# Side-chain replacements in a minibinder against PyrR

The target is bifunctional protein PyrR.

Target sequence: MNTYTKQILSEKELQVMLHRLACELIENHNDFSNTVFIGIQPRGTYLAERLVELLTNEYHIADIPLGLLDITFFRDDFRRTGRPLEANSTAIDFIVENKRVVFIDDVLYTGRSIRAALSAIQSFGRPSEIELLVLIDRRFSRHLPIQPDYSGKQVDAINDERVVVHWKQNDGKDSVEVISKVGELA

Starting binder sequence: QKYDELLEEFEKFFSKIQEEAEKLKKSYKKNGSNDSEDYIRFFKKLRKKLSKLVEKIDKKEEEQ

Co-folded model of the target and the binder:
């Protein structure tokens, strides 16, 4: 079975999006002294790591705590697939109580993963606020009233299309693509 | 064409951005809160430039 792939962000364009997201974060968080980042596993990990690297190494922002949050057992569909669960490891070794938390994921689709992240974070404390940052916002696909505070690009993919973010550290290239089956564009 | 040239111009400008951010950060560490306004103002200007470039990225996609 052949798939059709359309590139919607090149490596250079994705880099532009990352820099703009970083600048927006700096505008709102200043020195990040009360801010922590939490990448939503598995897909949000790469974006979260890239943003921390960009902020610390290129923009010289000191020490932003970065956590990784597994949401597998908090999803409302985890028993429906009938296949074995593959959990990730949660790695949050800092205090969340009274912090400004920035949840980071690569694609915002239905919002169900964000709802799961909101449930999962409760066991770690009560943040003073939670913001949401995504690279790709599929804005017309929501099942829940969830919107990002920061987004790189809005994409109007149709129901049979998938938006895939490729990260150099995992996929050998930085790009954003829309993938569909042959002859199903529309 | 014009779009590809703009992306290449941004890459050339990027190394200057890194140098300026480093200078502002060093000044902020030495002088404190007054330099924090210059630091934030720099990133506001940069974000505005990046937003214009993002608008061109979005416009290119719509024309395809």
């Amino acid at each position: 079975m052949n798939t059709y792939t359309k590139q919607i962000l090149s490596e250079k364009e994705l880099q532009v999006m990352l820099h703009r997201l970083a600048c927006e974060l700096i505008e709102n968080h200043n020195d990040f002294s009360n801010t922590v980042f939490i990448g939503i596993q598995p897909r949000g990990t790469y974006l979260a790591e890239r943003l921390v690297e960009l902020l610390t190494n290129e923009y010289h922002i000191a020490d932003i705590p970065l956590g990784l949050l597994d949401i597998t057992f908090f999803r409302d569909d985890f028993r429906r697939t009938g296949r074995p669960l593959e959990a990730n490891s949660t790695a949050i070794d800092f205090i969340v109580e009274n912090k400004r938390v920035v949840f980071i994921d690569d694609v915002l689709y239905t919002g169900r993963s964000i709802r799961a992240a909101l449930s999962a974070i409760q066991s770690f404390g009560r943040p003073s606020e939670i913001e949401l940052l995504v690279l790709i916002d599929r804005r017309f696909s929501r099942h829940l009233p969830i919107q990002p505070d920061y987004s790189g690009k809005q994409v109007d993919a149709i129901n049979d299309e998938r938006v895939v973010v490729h990260w150099k550290q995992n996929d050998g290239k930085d790009s954003v693509e829309v993938i569909s089956k042959v002859g199903e564009l529309a | 064409q014009k779009y590809d040239e703009l992306l290449e111009e941004f890459e050339k400008f990027f190394s200057k951005i890194q140098e300026e951010a480093e200078k502002l950060k060093k000044s902020y560490k030495k002088n404190g809160s007054n330099d924090s306004e210059d630091y934030i103002r720099f990133f506001k200007k940069l974000r505005k430039k990046l937003s214009k470039l993002v608008e061109k990225i979005d416009k290119k996609e719509e024309e395809q």

All structures, and all judgments of whether a change strengthens, weakens or preserves binding, are computed rather than measured.

## The far end of binder helix 2 and the nonpolar face

Trial 1, E11D/V54W/D58L, is predicted to bind far more loosely than the starting sequence, which remains the working design. Originally, binder E11 and D58 form salt bridges with target K12 and K153, and V54 rests against target M17 and R20. The variant cannot be placed reliably, so its contacts are unknown. Tryptophan may be too bulky for the valine site, but its effect is not isolated.

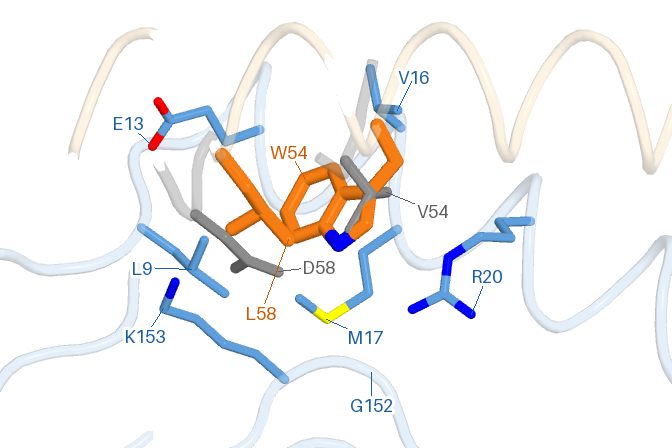
V54W and D58L near target M17, R20 and K153, with old side chains in gray, new ones in orange and target residues in blue. The close-ups each come from a single predicted structure, whose polar contacts are dashed; the description keeps to bonds found in a majority of the models.

With L53F/D58F in trial 2, predicted affinity falls sharply, and the pair is discarded. Binder L53 normally touches target V16, while D58 pairs with target K153. Two rigid rings may crowd this surface, although the model gives no dependable arrangement in which to check.

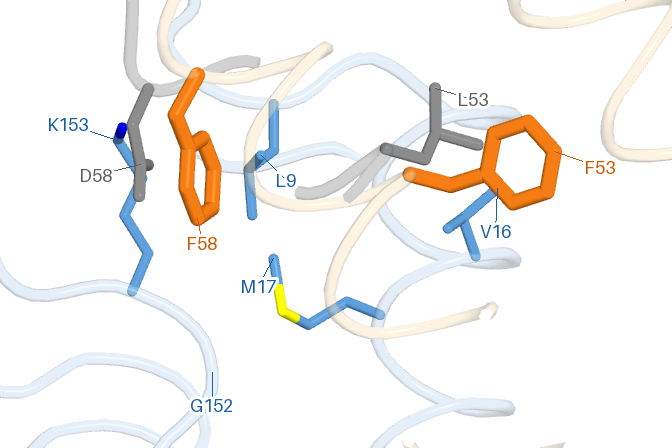
D58F and L53F beside target V16, M17 and K153.

Trial 3 evaluates Y3N/F43G, which greatly hurts predicted binding and is dropped. Binder Y3, on helix 1, hydrogen-bonds to target E13, and F43, on helix 2, lies against target I26 and Y59. No trustworthy complex emerges. Asparagine has less reach than tyrosine, while glycine removes a large nonpolar surface and tends to destabilize helices.

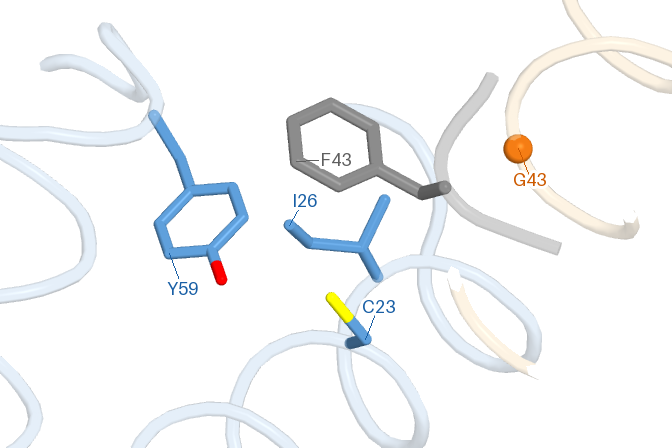
F43G opposite target C23, I26 and Y59.

Upon F14G/D58Y in trial 4, the complex is expected to form far less readily, so the working design stands. The replacements remove the binder ring that meets target H19 and the charge that pairs with target K153. The variant's position is uncertain, and the lost bulk, a more flexible helix 1 or the added tyrosine could each contribute.

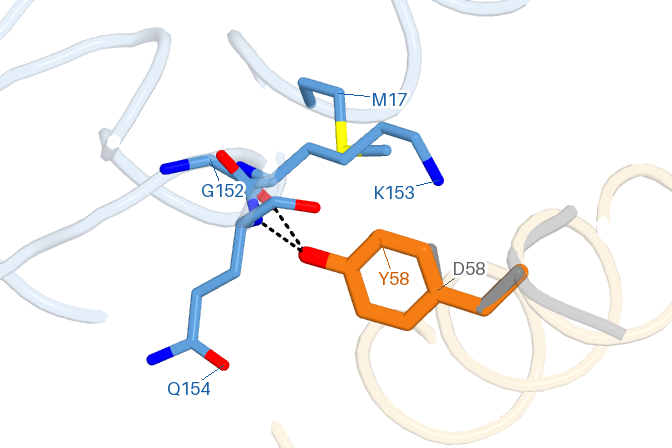
D58Y near target M17, K153 and Q154.

Trial 5, E11D/K44Q/E61R, is predicted to bind more tightly and becomes the working design. Binder D11 preserves the salt bridge to target K12, and Q44 still touches target E27. The main contact change is at binder position 61, where glutamate paired with target K153. Arginine instead hydrogen-bonds to target Q7, including its backbone, touches I8 and forms a salt bridge with E13. Its length and positive tip plausibly explain the gain, though all three replacements enter together.

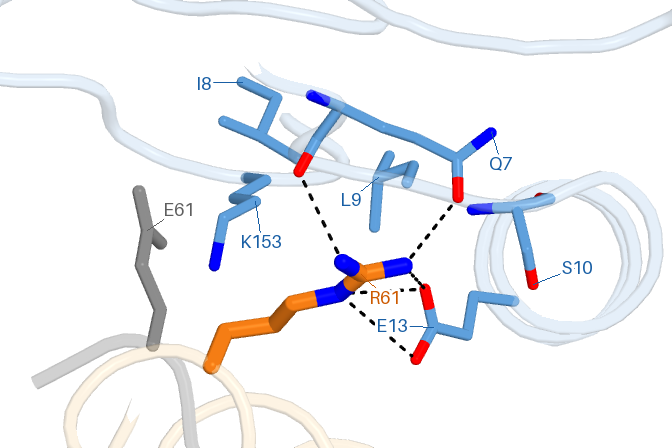
E61R among target Q7, I8, E13 and K153.

## The two helices along target K12 to H60

When trial 6 introduces I17E/L53D, predicted affinity drops steeply, and neither replacement is kept. Binder I17 and L53 make nonpolar contacts with target Y59 and V16, respectively. The variant has no credible placement. Partly burying two carboxylates would cost them their hydration, which is a likely explanation.

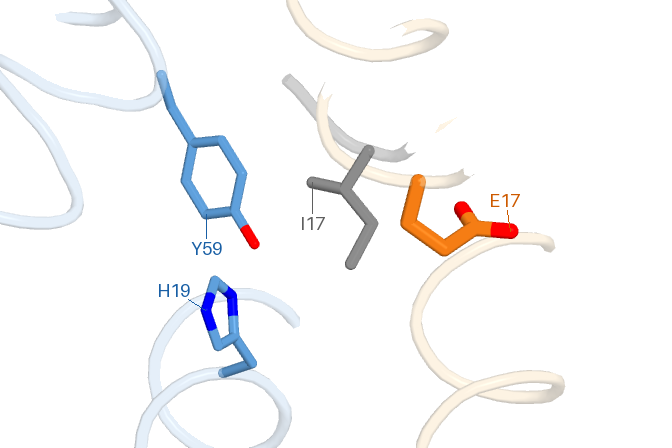
I17E near target H19 and Y59, with the variant overlaid on the earlier design's pose.

Trial 7 tests L7Y/D11E, which hurts predicted binding and is set aside. Binder Y7 touches target K12 as leucine did, and the restored E11 keeps the salt bridge to that lysine. Elsewhere, binder Y3 loses its hydrogen bond to target E13, and binder Y39 leaves target I61. The larger side chains may shift the binder slightly without gaining a new partner.

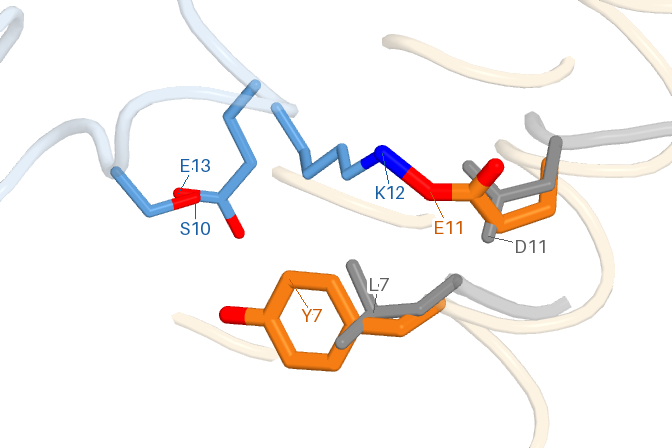
L7Y and D11E beside target S10, K12 and E13.

Upon I17Y/R47K in trial 8, the complex is expected to form less readily, and the working design is unchanged. Binder Y17 loses isoleucine's contact with target Y59 and finds no lasting substitute. K47 retains the salt bridge to target E27 but no longer reaches target R20. Binder V54 and I57 also lose contact with target R20 and V16, respectively, suggesting that preserving charge does not ensure the same fit.

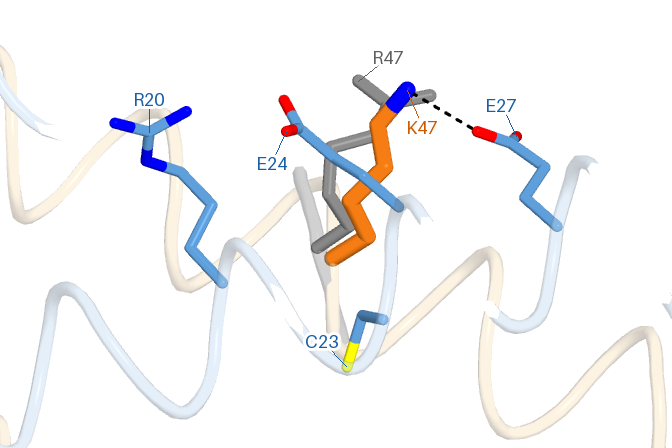
R47K facing target R20, C23, E24 and E27.

Trial 9, L50E/D58E, is expected to bind far more loosely and is not carried forward. Binder L50 lies against target H19 and R20, and D58 pairs with target K153. Although these partners might seem to welcome glutamate, no reliable complex is obtained. Position 50 probably needs nonpolar bulk more than a countercharge, but the longer acid at 58 may also matter.

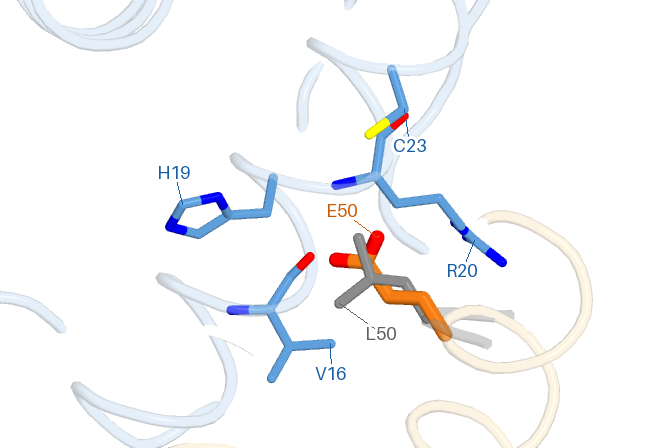
L50E near target V16, H19 and R20, with the variant superimposed on the earlier design's pose.

With F14Y/R61L in trial 10, predicted affinity falls, and the pair is dropped. Binder Y14 keeps target H19 and gains a hydrogen bond to target E58, but gives up target Q15 and V16. L61 touches target I8 and K153, yet cannot reproduce arginine's hydrogen bonds to Q7 or its salt bridge to E13. These losses appear to outweigh the new bond.

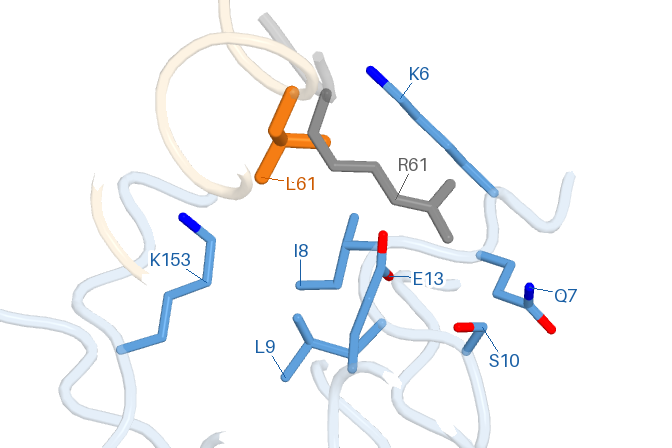
R61L near target Q7, I8, E13 and K153.

Trial 11 evaluates F14L/K25R, which helps predicted binding and yields the new working design. Both sites are on helix 1. Binder L14 touches only target H19, where phenylalanine also reached Q15 and V16, and R25 meets target H60 as lysine did. The contacts do not explain the improvement.

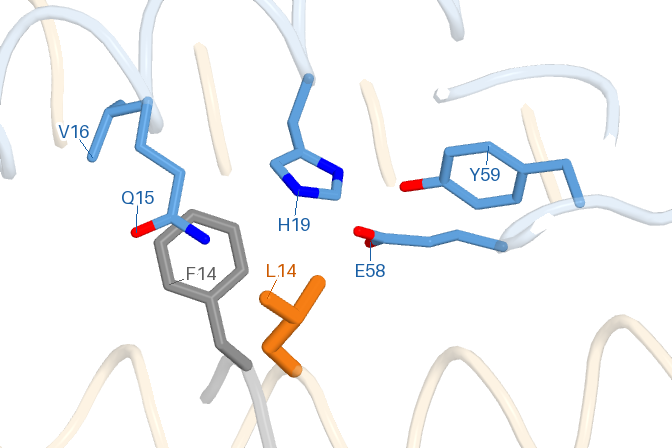
F14L opposite target Q15, V16 and H19.

## Helix 2 against target E27, E13 and K153

Upon Y28M/Q44R/R47Q in trial 12, the complex is expected to form less readily, so the set is discarded. Binder M28 loses tyrosine's hydrogen bond and contact with target D31. Q47 still touches target C23 and E24, while the salt bridge to target E27 passes to binder R44. Binder L46, V54 and I57 also lose contacts, so relocating the arginine may not preserve the seating of helix 2.

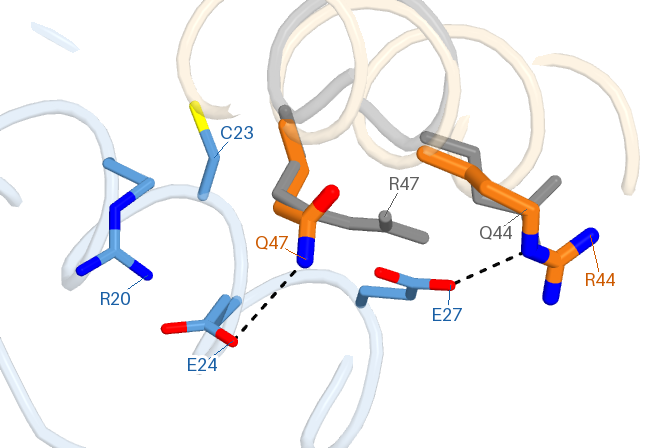
R47Q and Q44R near target C23, E24 and E27.

Trial 13, R47Q/D58I, is predicted to bind more loosely and is also left behind. Binder Q47 again loses target E27, while I58 trades the salt bridge with target K153 for contact with target L9 and E13. Binder I57 loses target V16, and R61 loses a hydrogen bond to target Q7. R47Q is shared with the previous trial, which suggests, without isolating it, that the arginine matters.

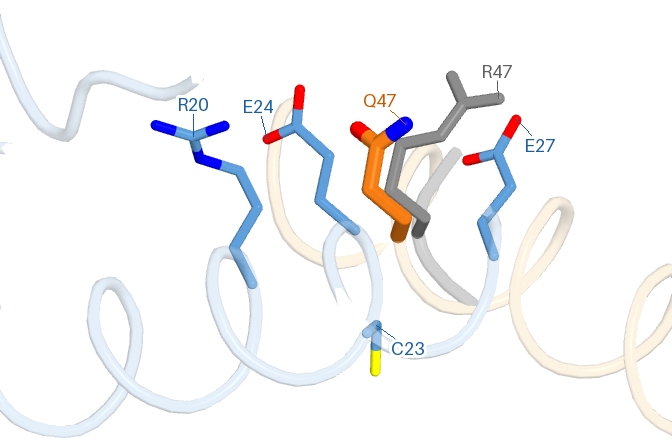
R47Q beside target R20, C23, E24 and E27.

When trial 14 introduces I57M/D58I, predicted affinity rises, and this becomes the working design. Binder M57 keeps target E13 and V16 and extends to K12. I58 lies against target L9, E13 and K153, and binder Y3 gains a hydrogen bond to target S10. Broader nonpolar contact may compensate for the lost K153 salt bridge. Since D58I also appears in trial 13, the result evidently depends on its companions, here M57 and an intact R47.

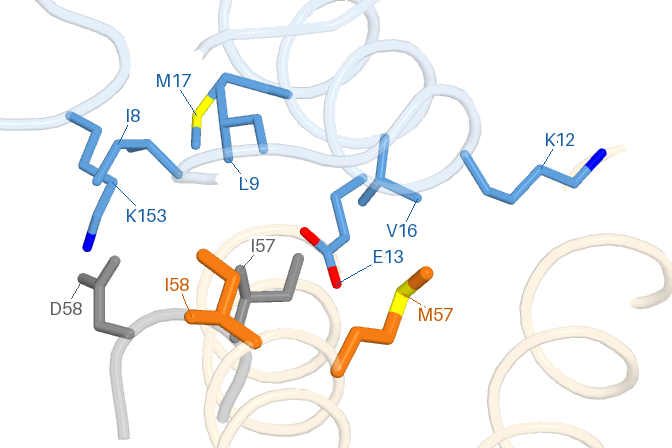
I57M and D58I against target L9, K12, E13, V16 and K153.

## Contacts around target E58, H19 and Q7

Trial 15 tests Q18R/I40K, which leaves predicted binding about the same, so the working design is retained. Binder R18 turns a hydrogen bond with target E58 into a salt bridge. K40 touches target E27, which isoleucine only grazed, but binder R47 loses its close fit against that glutamate. The gains and the loss may cancel.

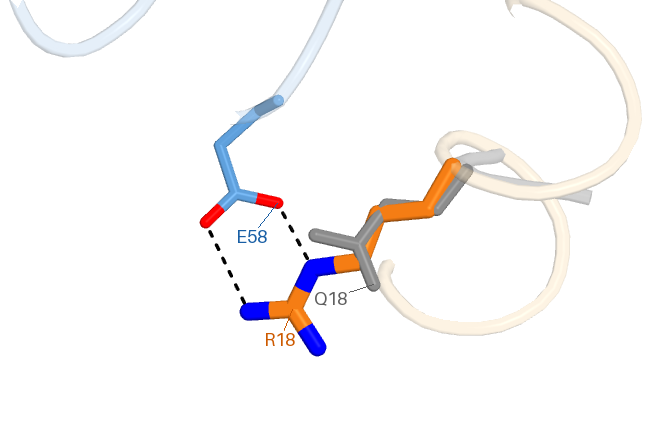
Q18R facing target E58.

Upon F10Q/L50M in trial 16, the complex is expected to form less readily, and the pair is not kept. Binder Q10 hydrogen-bonds to target Q15 and the K12 backbone and still touches V16, but loses the ring's contact with H19. M50 keeps leucine's partners and adds target C23, while binder M57 loses target V16. Despite further contacts gained along helix 1, polar bonds may compensate poorly for lost nonpolar cover.

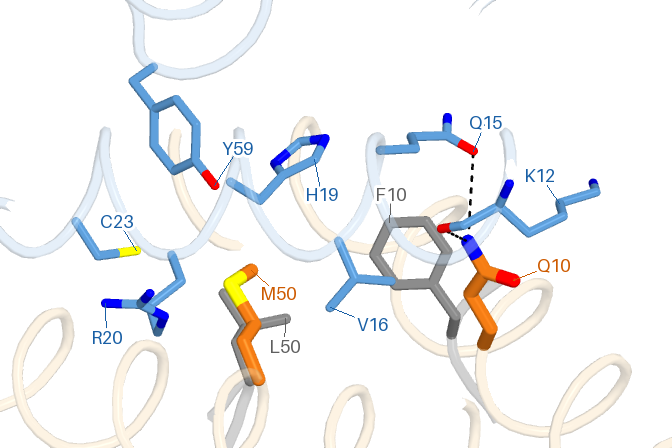
L50M and F10Q around target K12, Q15, V16, H19 and C23.

Trial 17, E22L/F43L/R61F, is predicted to bind far more loosely and is dropped. In the working design, binder E22 touches target H60, F43 covers target C23, I26 and Y59, and R61 bonds to the target Q7 and I8 backbone and to E13. The variant cannot be positioned with confidence. Losing arginine's polar bonds and shrinking position 43 are plausible causes, consistent with trials 10 and 3.

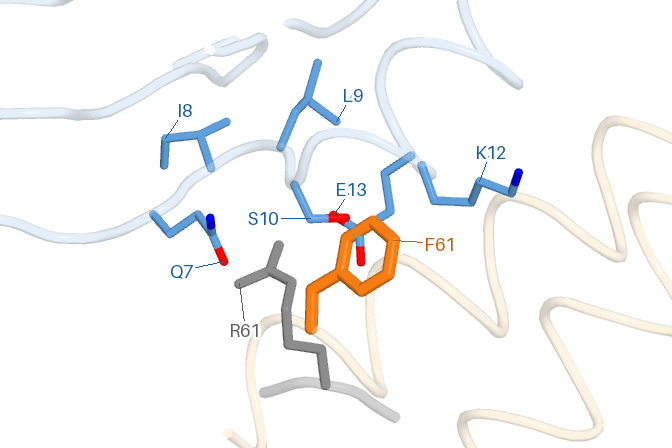
R61F near target Q7, I8 and E13, with the variant overlaid on the earlier design's pose.

## The interface as a whole

The best design is that of trial 14, carrying E11D/F14L/K25R/K44Q/I57M/D58I/E61R. Its interface is modelled with confidence, and it is predicted to bind far better than the starting design.

Final binder sequence: QKYDELLEEFDKFLSKIQEEAEKLRKSYKKNGSNDSEDYIRFFQKLRKKLSKLVEKMIKKREEQ

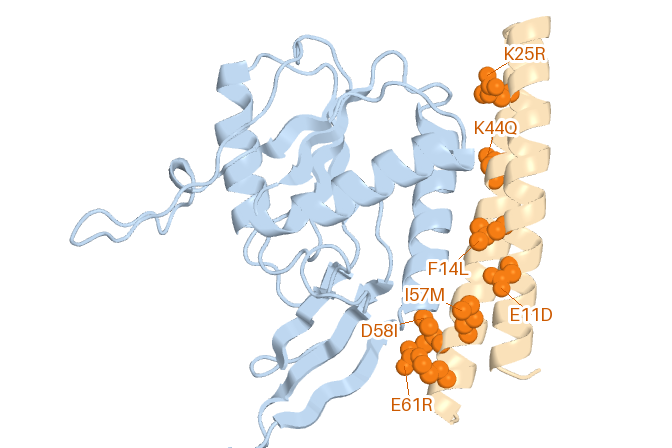
The final complex, with the target in pale blue, the binder in pale orange and side chains that differ from the start as orange spheres.

The predictions favor a nonpolar binder face along target V16, H19, C23, I26 and Y59. It uses phenylalanine at binder positions 10 and 43 and aliphatic residues at 14, 17, 46, 50 and 54. M57 and I58 extend it toward target K12 and L9, making the K153 salt bridge dispensable in this setting.

Around that face, the predictions favor long polar side chains, chiefly binder R47 for target E27 and R61 for target E13 and the Q7–I8 backbone. Binder Y3 hydrogen-bonds to target S10 and E13, and Q18 to target E58, where arginine brings no evident gain.

Because replacements are always combined, the cautions are inferences. The predictions disfavor glycine at binder positions 14 or 43, acids at 17, 50 or 53, added aromatic bulk at 7, 17, 53, 54 or 58, and loss of the arginine at 47 or 61.